Mutations in an antibody Fv against a response regulator from Methanoregula sp.

The target is a response regulator from Methanoregula sp., and the binder is an antibody Fv with a heavy chain (HC) and a light chain (LC). Every structure and binding outcome below is a computer estimate, and none has been measured. Residues are numbered sequentially along each chain as shown.

Target sequence: MSTILLIDDNIYVVEVFLEMLRQGGYSASAAYGGEECLKILKNEVPDLILLDIMMEPMDGWETLEKIKGEITTAQIPVIMLTSKHVTPAEMEKYGKYIEDYVLKPVTNIQLCNVIEHVFQRQQSIQTSVDRAMRRGVHFGVAKEYAILSRSIDINKRFLNIFKTRYILDNSNIDTIDSIGRTLEKLDATLRFQKTRLQQIEEEIKVT

Starting binder, the first baseline: VH: EVQLVQSGAEVKKPGASVKVSCKASGYTNNNHLTYWVRQAPGQGLEWIGEIIPFDDYENFNEKFKSRATLTVDTSTSTAYLELSSLRSEDTAVYYCARVSEVDYWGQGTLVTVSS VL: DIQMTQSPSSLSASVGDRVTITCKASQNIKSRLAWFQQKPGKAPKGLIRSADDLESGVPSRFSGSGSGTDFTLTISSLQPEDFATYYCQQLYSDDDTFGQGTKVEIK

The predicted pose of the binder on its target:
């Protein structure tokens, strides 16, 4: 049974999401702020963290930095689960540290699907790394494959998020221009990453 | 710390089957590649096959492909090698190993095939 | 399929000696070769992956080199605990093969 730690300072939100997670078949617990999260992580290592951004005195981004700054917790996958819309600046600064960015409200089915996608991605990457290493591929190459595969998936998620905002949000011309530039940058990055991944996949291939 | 603990020694007659177990303890991730190697008395190492339970991946040494079966029970973290139609030349110590940054090995299981 | 030939089949050396074991593949395997150590009555232990990549926890006196068909395991200063049989293994093809082993005895 996979374990999930939910971080949100709103007691009523926590109760709702804990029930959703338990009905989805997860072992779920909560922390009601960033400091409590870090205290729990000294004694427990969950399989995944759901992290809200709008918390005080330590917000979700600062909490994420502290989680990723410790070797014992840095490998825990983190999904942002929040009512705050991501900005291009936040994506550039924090995007490589998270597995997904999910806006509230979210249904039971949607939440469980996002979590399952992250677990399936982790297992698929691990399988590919194991097979590559078992075929004598250098660990550094296998590690690059893993990092790149994850990064491509995250960038595809951000591309979809910002495309939706670009199409639907016409209330501020400066915001639209910034989103447009972000979309161009993401698309260029994804093209480069996909080409590099193909090169690595050929290097891993035996025949 | 991960340990692989294998089942005890077996004595079998020619034509029988044997099933060797390999249980992981202290480690909860069951989705790593497990592979099997054997060593006949006074001989070198011989690869048998490998399995990943997550995506139904299997690969076998052609020599064993018709007689060997690999399975994993993910609920108990236990891998199994079953070898059928045993012959005297199948007498060996059978090892399991799991792929990681540093591979983990079981202690070995002696299978003796004699009439 | 791919044949792996080790030499020598055995050797004797003194503590502190530099020991070299070679492994030759019947065809190009790039750098997809591993080295293992096995002590009597024990499971094999991985030493080197990808021809030259020392596994974690393995003493730095062990090193590997080579690519293509010719590979070498070197012990720069032999220690009493290094008496063992050493195996190479090709991992290039789907049907792994081990070399026949090299027994190292300490005088």
């Amino acid at each position: 049974m996979s374990t999930i730690l939910l971080i949100d300072d709103n007691i009523y939100v926590v109760e709702v999401f804990l029930e959703m997670l338990r009905q989805g078949g997860y072992s779920a617990s909560a922390a009601y702020g960033g400091e409590e999260c870090l205290k729990i992580l000294k004694n427990e290592v969950p399989d995944l963290i759901l992290l809200d951004i709008m918390m005080e005195p330590m917000d979700g981004w600062e909490t994420l930095e502290k989680i990723k700054g410790e070797i014992t917790t840095a490998q825990i996958p983190v999904i942002m689960l929040t009512s705050k819309h991501v900005t291009p600046a936040e994506m550039e600064k924090y995007g490589k540290y998270i597995e997904d960015y999910v806006l509230k409200p979210v249904t039971n089915i949607q939440l469980c699907n996002v979590i399952e996608h992250v677990f399936q991605r982790q297992q698929s990457i691990q399988t590919s790394v194991d097979r590559a290493m078992r075929r004598g591929v250098h660990f550094g190459v296998a590690k690059e494959y893993a990092i790149l595969s994850r990064s491509i998936d995250i960038n595809k998620r951000f591309l979809n998020i910002f495309k939706t905002r670009y199409i639907l949000d016409n209330s501020n011309i400066d915001t639209i221009d910034s989103i447009g530039r972000t979309l161009e940058k993401l698309d260029a990055t994804l093209r480069f990453q996909k080409t590099r991944l193909q090169q690595i996949e050929e290097e891993i291939k035996v025949t | 710390e991960v340990q692989l603990v294998q089942s005890g020694a077996e004595v079998k007659k020619p034509g029988a089957s044997v099933k060797v177990s390999c249980k992981a303890s202290g480690y909860t991730n069951n989705n790593h590649l497990t592979y099997w190697v054997r060593q006949a008395p006074g001989q070198g190492l011989e690869w048998i096959g490998e399995i990943i339970p997550f995506d139904d991946y299997e690969n076998f040494n052609e020599k064993f492909k018709s007689r060997a079966t690999l399975t994993v029970d993910t609920s108990t973290s236990t891998a199994y090698l079953e070898l059928s139609s045993l012959r005297s030349e199948d007498t060996a110590v059978y090892y399991c190993a799991r792929v990681s940054e540093v591979d983990y090995w079981g202690q070995g299981t002696l299978v003796t095939v004699s009439s | 399929d791919i044949q792996m030939t080790q030499s020598p089949s055995s050797l004797s050396a003194s503590v502190g000696d530099r020991v070299t074991i070679t492994c030759k593949a019947s065809q190009n395997i790039k750098s997809r070769l591993a080295w293992f150590q096995q002590k009597p009555g024990k499971a094999p232990k991985g030493l080197i992956r990808s021809a030259d990549d020392l596994e974690s926890g393995v003493p730095s006196r062990f090193s590997g080199s080579g690519s293509g068909t010719d590979f070498t395991l070197t012990i720069s200063s032999l220690q009493p605990e290094d008496f063992a049989t050493y195996y190479c293994q090709q991992l290039y093809s789907d049907d792994d093969t081990f070399g026949q082993g090299t027994k190292v005895e300490i005088k």

1. What happens when three side chains change only modestly: HC D55E, HC E101D and LC L91V? In the baseline, HC Asp55 (CDR-H2) only grazes target Thr127 and Arg131, HC Glu101 (CDR-H3) rests against target Phe139, and LC Leu91 (CDR-L3) lies against target Arg134, Arg135 and Gly136. The candidate is predicted to be strongly deleterious, and the baseline stays. The model finds no dependable placement for it, so there are no new contacts to compare, and the loss can't be assigned to any one of the three.

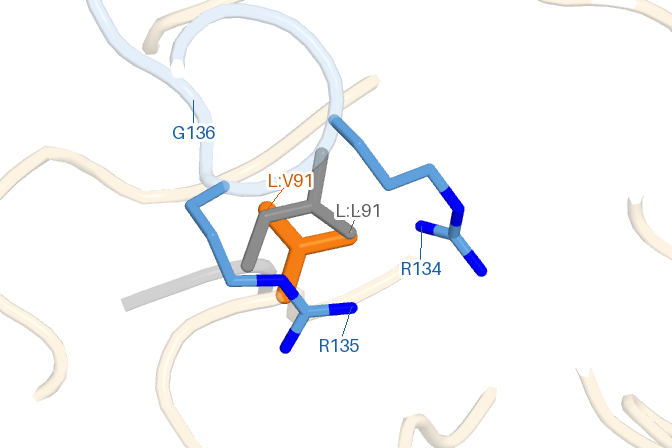
Close-up of LC L91V near target Arg134, Arg135 and Gly136, with the old side chain in gray, the new one in orange and the target's residues in blue. The close-ups each come from a single predicted structure, whose polar contacts are dashed; the discussion ignores those that don't recur across predictions.

2. Can a polar side chain replace a greasy one in the middle of CDR-H2? The single mutation is HC I52Q, and HC Ile52 sits against target Thr127 and Arg131. The candidate is expected to be a far stronger binder, and it becomes the baseline. HC Gln52 keeps the Thr127 contact and hydrogen-bonds with target Asp130 and Arg131. Nearby, HC Asp55 now forms a salt bridge with Arg131, while HC His32 loses its contacts with target Gln126 and Asp130. A likely reason is that a polar amide suits this polar, charged patch better than a hydrocarbon does.

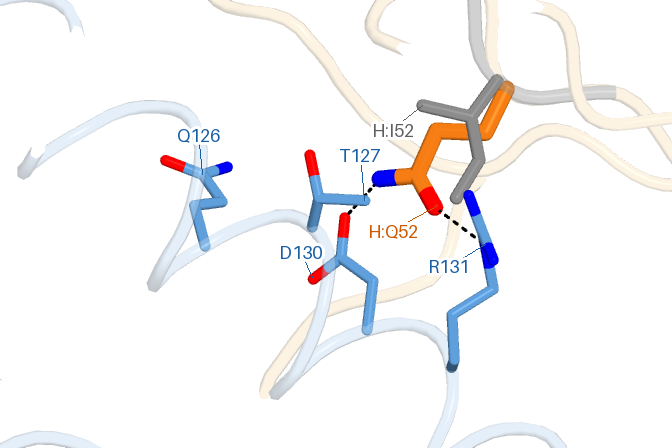
Close-up of HC I52Q with target Gln126, Thr127, Asp130 and Arg131.

3. Does a negative charge help at the edge of CDR-L1? LC S31D changes a serine that merely brushes target Gly136. Predicted binding is essentially unchanged, so the baseline stays. LC Asp31 makes no steady contact with the target, which fits a position with little influence on the interface.

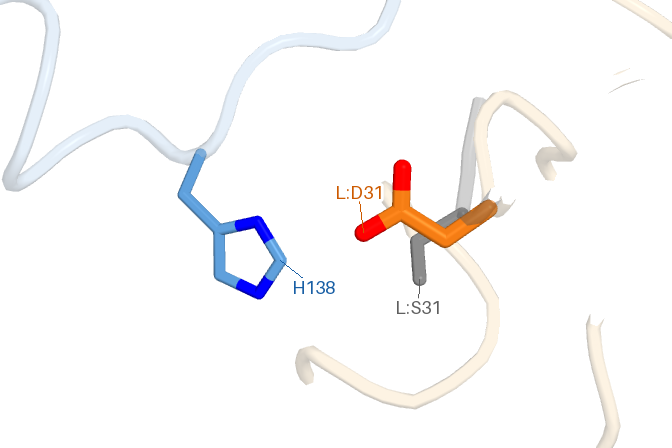
Close-up of LC S31D with target His138.

4. What if charges are altered on both chains, through HC D55H, LC S31A and LC R32E? HC Asp55 holds its salt bridge with target Arg131, LC Ser31 brushes Gly136, and the side chain of LC Arg32 (CDR-L1) hydrogen-bonds to the backbone of target Arg135, Glu203 and Lys205 while resting on Gly136. Binding is predicted to be severely impaired, and the baseline stays. HC His55 now touches Thr127 instead of pairing with Arg131, LC Ala31 has no steady contact, and LC Glu32 only grazes Arg135. Losing both the salt bridge and the arginine's hydrogen bonds probably contributes, though the candidate can't separate the two.

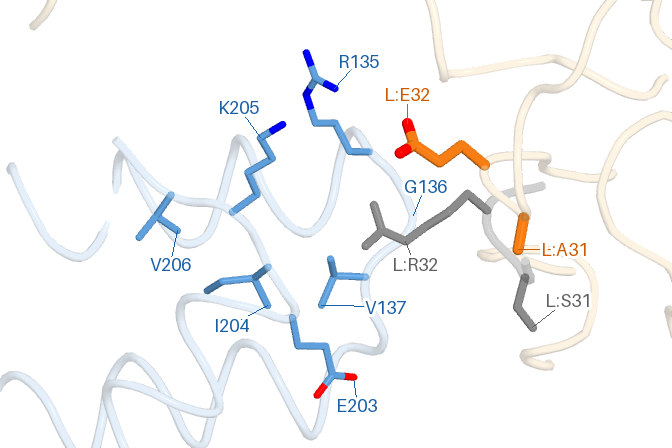
Close-up of LC R32E and LC S31A with target Arg135, Gly136, Val137, Glu203, Ile204, Lys205 and Val206.

5. How much does the interface rely on its hydrophobic heavy-chain residues? Here HC L33Q, HC F54E and LC D53P come together. HC Leu33 (CDR-H1) touches target Asp130, Arg131 and Arg134 and makes a backbone hydrogen bond to Asp130. HC Phe54 (CDR-H2) covers target Gln120, Gln123, Ser124 and Thr127, and LC Asp53 (CDR-L2) sits against His138. The candidate is expected to be a weaker binder, so the baseline is kept. HC Gln33 reaches only Arg134, HC Glu54 skims Gln123 and Thr127, and LC Pro53 has just a slight contact with His138. Replacing a broad aromatic ring with a smaller charged group plausibly costs contact area, but the three effects remain mixed.

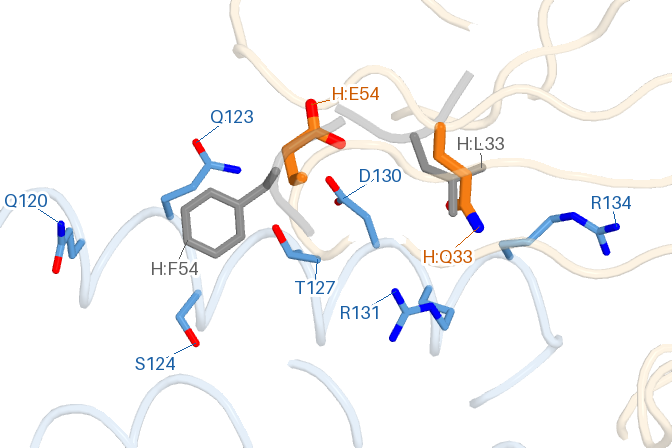
Close-up of HC L33Q and HC F54E with target Gln120, Gln123, Ser124, Thr127, Asp130, Arg131 and Arg134.

6. Can an acid facing two arginines be replaced by an aromatic? HC E50Y removes a CDR-H2 glutamate that forms salt bridges with target Arg134 and Arg135. It is joined by LC R49D, at a framework residue lying close to target Met133 and Val137, and LC Y92L, in CDR-L3 near target Val206. The combination is predicted to be highly damaging, and the baseline stays. No reliable binding arrangement emerges from the model. Loss of the acid opposite two arginines may matter, but nothing here isolates it.

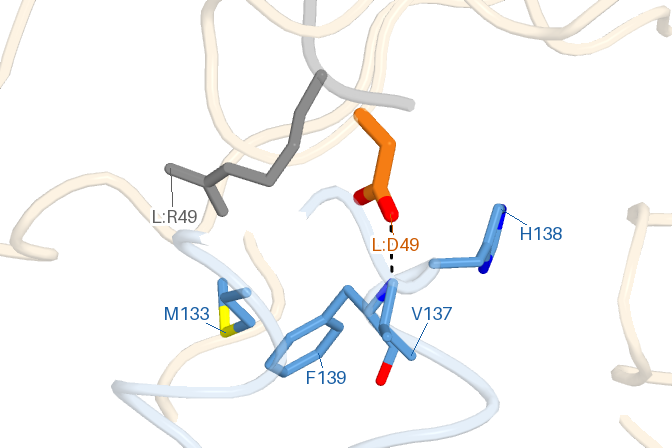
Close-up of LC R49D with target Met133, Val137, His138 and Phe139.

7. If arginines line the site, do more acids help? HC Y35E changes a CDR-H1 tyrosine resting on target Arg134, HC Q52D changes the glutamine that contacts Thr127, Asp130 and Arg131, and LC L91E changes a leucine set against Arg135 and Gly136. Predicted binding is greatly reduced, so the baseline remains. The model again gives no trustworthy pose. An acid at HC 52 would lie near target Asp130, a like charge, which may count against it, but there are no contacts to confirm this.

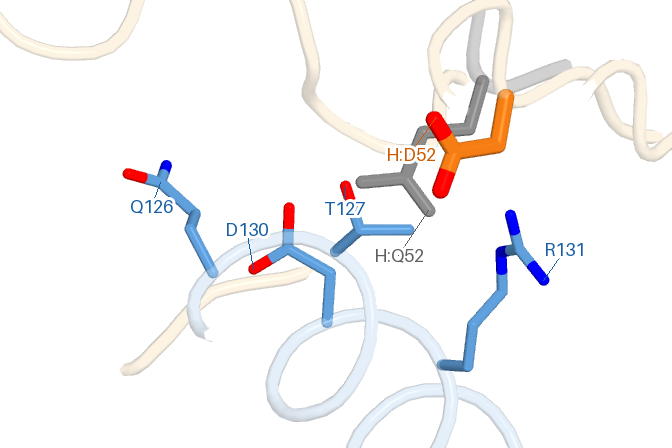
Close-up of HC Q52D, laid onto the earlier design's pose, with target Gln126, Thr127, Asp130 and Arg131.

8. What does LC L91V do by itself? LC Leu91 still sits against target Arg135 and Gly136. The mutation is predicted to be tolerated, with no real change, and the baseline is retained. LC Val91 keeps Arg135 but drops Gly136, and small contacts shift around it. The two side chains are both aliphatic, which probably explains the mild effect.

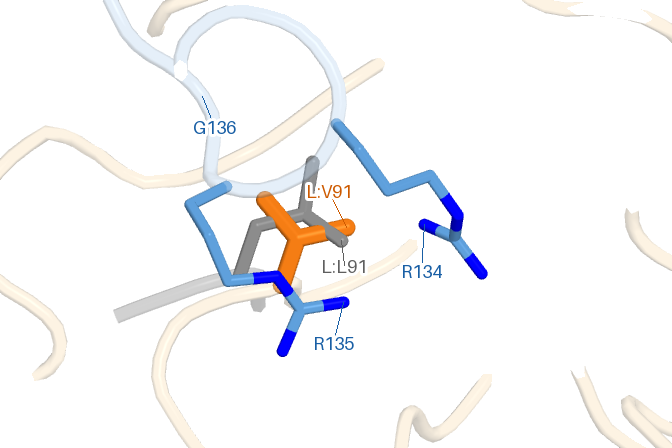
Close-up of LC L91V with target Arg134, Arg135 and Gly136.

9. Might the same valine fare differently in company? HC H32R, LC L91V and LC D96P are combined. HC His32 (CDR-H1) hydrogen-bonds with target Gln126, LC Leu91 is as before, and LC Asp96 (CDR-L3) forms salt bridges with target Arg134 and Arg135. This candidate is predicted to be advantageous and becomes the baseline with all three mutations. HC Arg32 forms a salt bridge with target Asp130 and also lies against Gln126. LC Val91 contacts Arg134 and Arg135 and adds a backbone hydrogen bond to Arg135. LC Pro96 only skims Arg134, but LC Asp94 now pairs with Arg135. The new opposite-charge pair at HC 32 is a reasonable explanation, though not an isolated one.

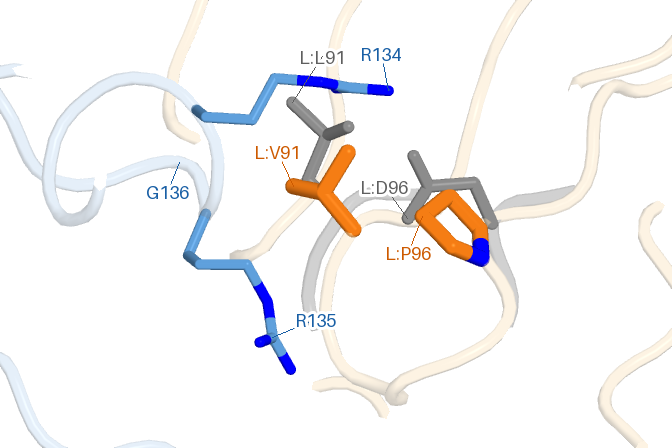
Close-up of LC L91V and LC D96P with target Arg134, Arg135 and Gly136.

10. Can a small polar residue stand in for HC Phe54? HC F54N replaces the ring covering target Gln120, Gln123, Ser124 and Thr127. Alongside it, LC R49Y changes an arginine resting on Met133, and LC D94Y removes the salt bridge with Arg135. The candidate is expected to be a much weaker binder, and the baseline stands. Its pose can't be trusted, so no contacts can be read. Lost aromatic surface and a lost charge pair are both plausible causes.

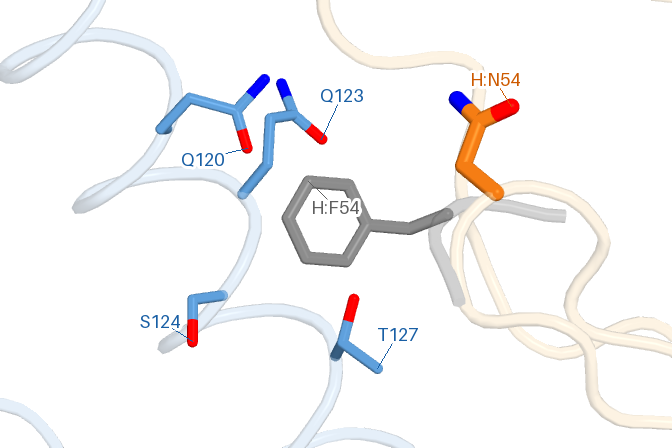
Close-up of HC F54N, laid onto the earlier design's pose, with target Gln120, Gln123, Ser124 and Thr127.

11. Would tyrosines, often useful in antibodies, improve the light chain? The mutations are LC R32Y, LC S50Y and LC V91Q. The side chain of LC Arg32 hydrogen-bonds to the backbone of target Arg135, Glu203, Ile204 and Lys205. That of LC Ser50 (CDR-L2) does the same with Gly136 and touches His138, and LC Val91 contacts Arg134 and Arg135. The set is predicted to be severely deleterious, leaving the baseline in place. The binder settles in a different pose: LC Tyr32 meets Asp130 and Met133, LC Tyr50 meets Met133 and Arg134, and LC Gln91 meets Phe139. Tyrosine's bulk in place of a small serine may disfavor the old arrangement, but the cause is not isolated.

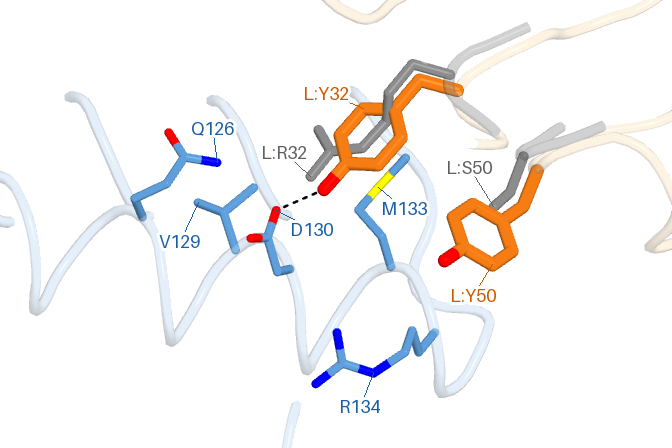
Close-up of LC R32Y and LC S50Y, with the old binder laid onto the new pose, and target Gln126, Val129, Asp130, Met133 and Arg134.

12. What if the changes are gentler? HC Y35L alters the tyrosine on target Arg134, LC S31D returns at the serine brushing Gly136, and LC D53E lengthens an acid that touches His138 and hydrogen-bonds to the backbone of Phe139. The candidate is predicted to improve binding and becomes the baseline. HC Leu35 still rests on Arg134, and LC Asp31 just grazes Gly136 and His138. LC Glu53 keeps its earlier contacts and adds one with the Phe139 side of the site. HC Ser100 (CDR-H3) also gains a hydrogen bond with Asp130. The longer acid, with its charge unchanged, may help by reaching further, although the mutations share the credit.

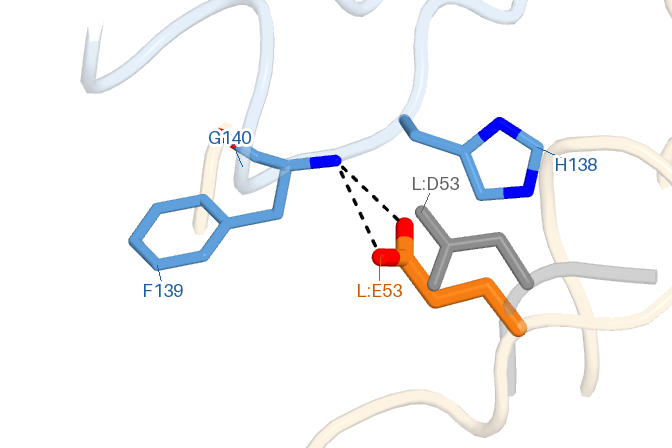
Close-up of LC D53E with target His138, Phe139 and Gly140.

13. Is a larger aromatic better in CDR-L3? LC Y92W changes a tyrosine that touches target Val206 and Thr207 and makes a backbone hydrogen bond to Arg135. It is predicted to be neutral, and the baseline stays. LC Trp92 keeps the backbone bond and Val206 but loses Thr207, and HC Leu35 and LC Val91 each lose contact with Arg134. Exchanging one aromatic for another probably preserves most of what matters here.

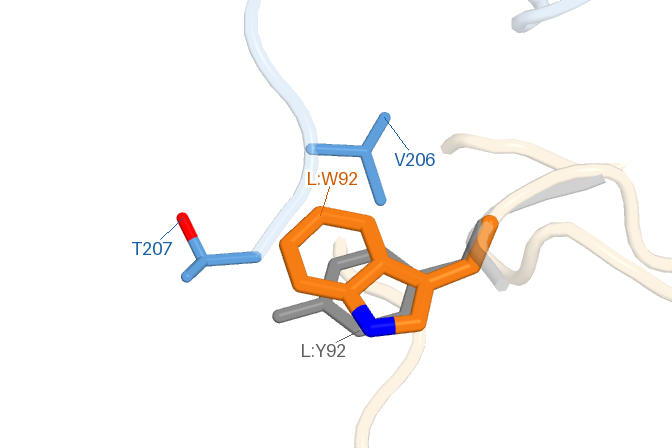
Close-up of LC Y92W with target Val206 and Thr207.

14. Do a different positive charge, a greasier CDR-H3 and an acid in CDR-L3 work together? HC R32K changes the arginine paired with target Asp130, HC S100I the serine hydrogen-bonded to Asp130, and LC Y92D the tyrosine on Val206 and Thr207. Predicted binding is reduced, and the baseline is unchanged. HC Lys32 keeps the salt bridge but loses its other contacts. HC Ile100 touches Asp130, Met133 and Arg134 without the hydrogen bond, and LC Asp92 barely reaches its former partners. A small acid is a poor substitute for an aromatic beside a valine, which may be part of the reason.

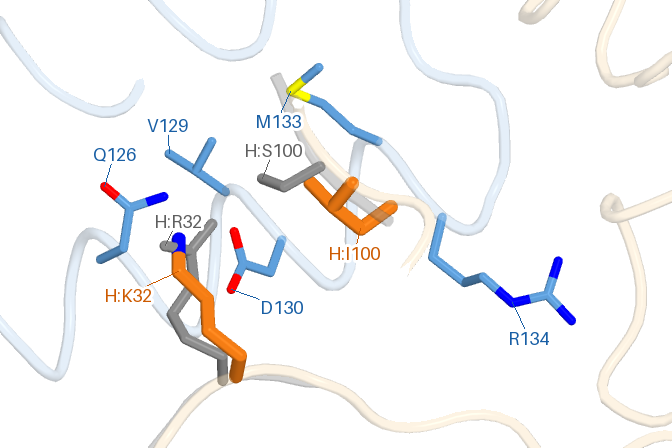
Close-up of HC S100I and HC R32K with target Gln126, Val129, Asp130, Met133 and Arg134.

The best design overall is candidate 12, predicted to be a far stronger binder than the starting one. It carries HC H32R, Y35L and I52Q, and LC S31D, D53E, L91V and D96P.

Final binder: VH: EVQLVQSGAEVKKPGASVKVSCKASGYTNNNRLTLWVRQAPGQGLEWIGEIQPFDDYENFNEKFKSRATLTVDTSTSTAYLELSSLRSEDTAVYYCARVSEVDYWGQGTLVTVSS VL: DIQMTQSPSSLSASVGDRVTITCKASQNIKDRLAWFQQKPGKAPKGLIRSADELESGVPSRFSGSGSGTDFTLTISSLQPEDFATYYCQQVYSDDPTFGQGTKVEIK

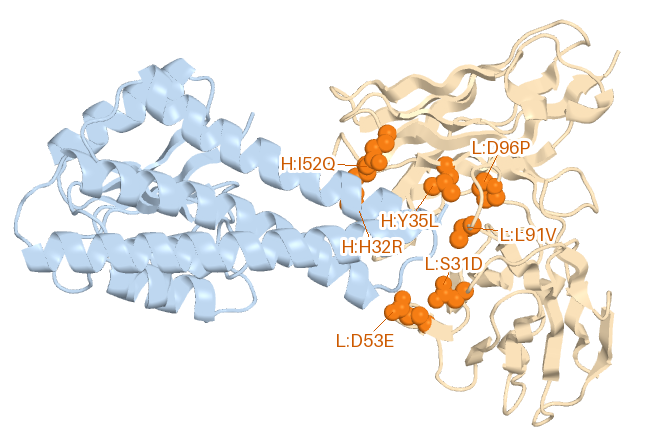
The whole final complex, with the target in pale blue, the binder in pale orange and the side chains that differ from the start as orange spheres.

What does this target want from a binder? The predictions favor matching its alternating charges. On the heavy chain, they favor a positive side chain at 32 facing target Asp130, and acids at 50 and 55 facing Arg134 and Arg131. Position 52 gives the clearest lesson, since glutamine was tested alone there and greatly outperformed isoleucine; aspartate appears only in a failed combination. Position 54 favors phenylalanine, as both polar replacements came in losing candidates. Position 35 accepts leucine within a winning set.

On the light chain, the predictions favor arginine at 32, a small serine at 50, an acid at 53 and an aromatic at 92. Position 91 tolerates leucine or valine, and position 31 seems to matter little. What to avoid, with less certainty because these changes were never tested singly, is reversing the charge at LC 32, removing the acids at HC 50 or 55, or giving up the aromatic ring at HC 54.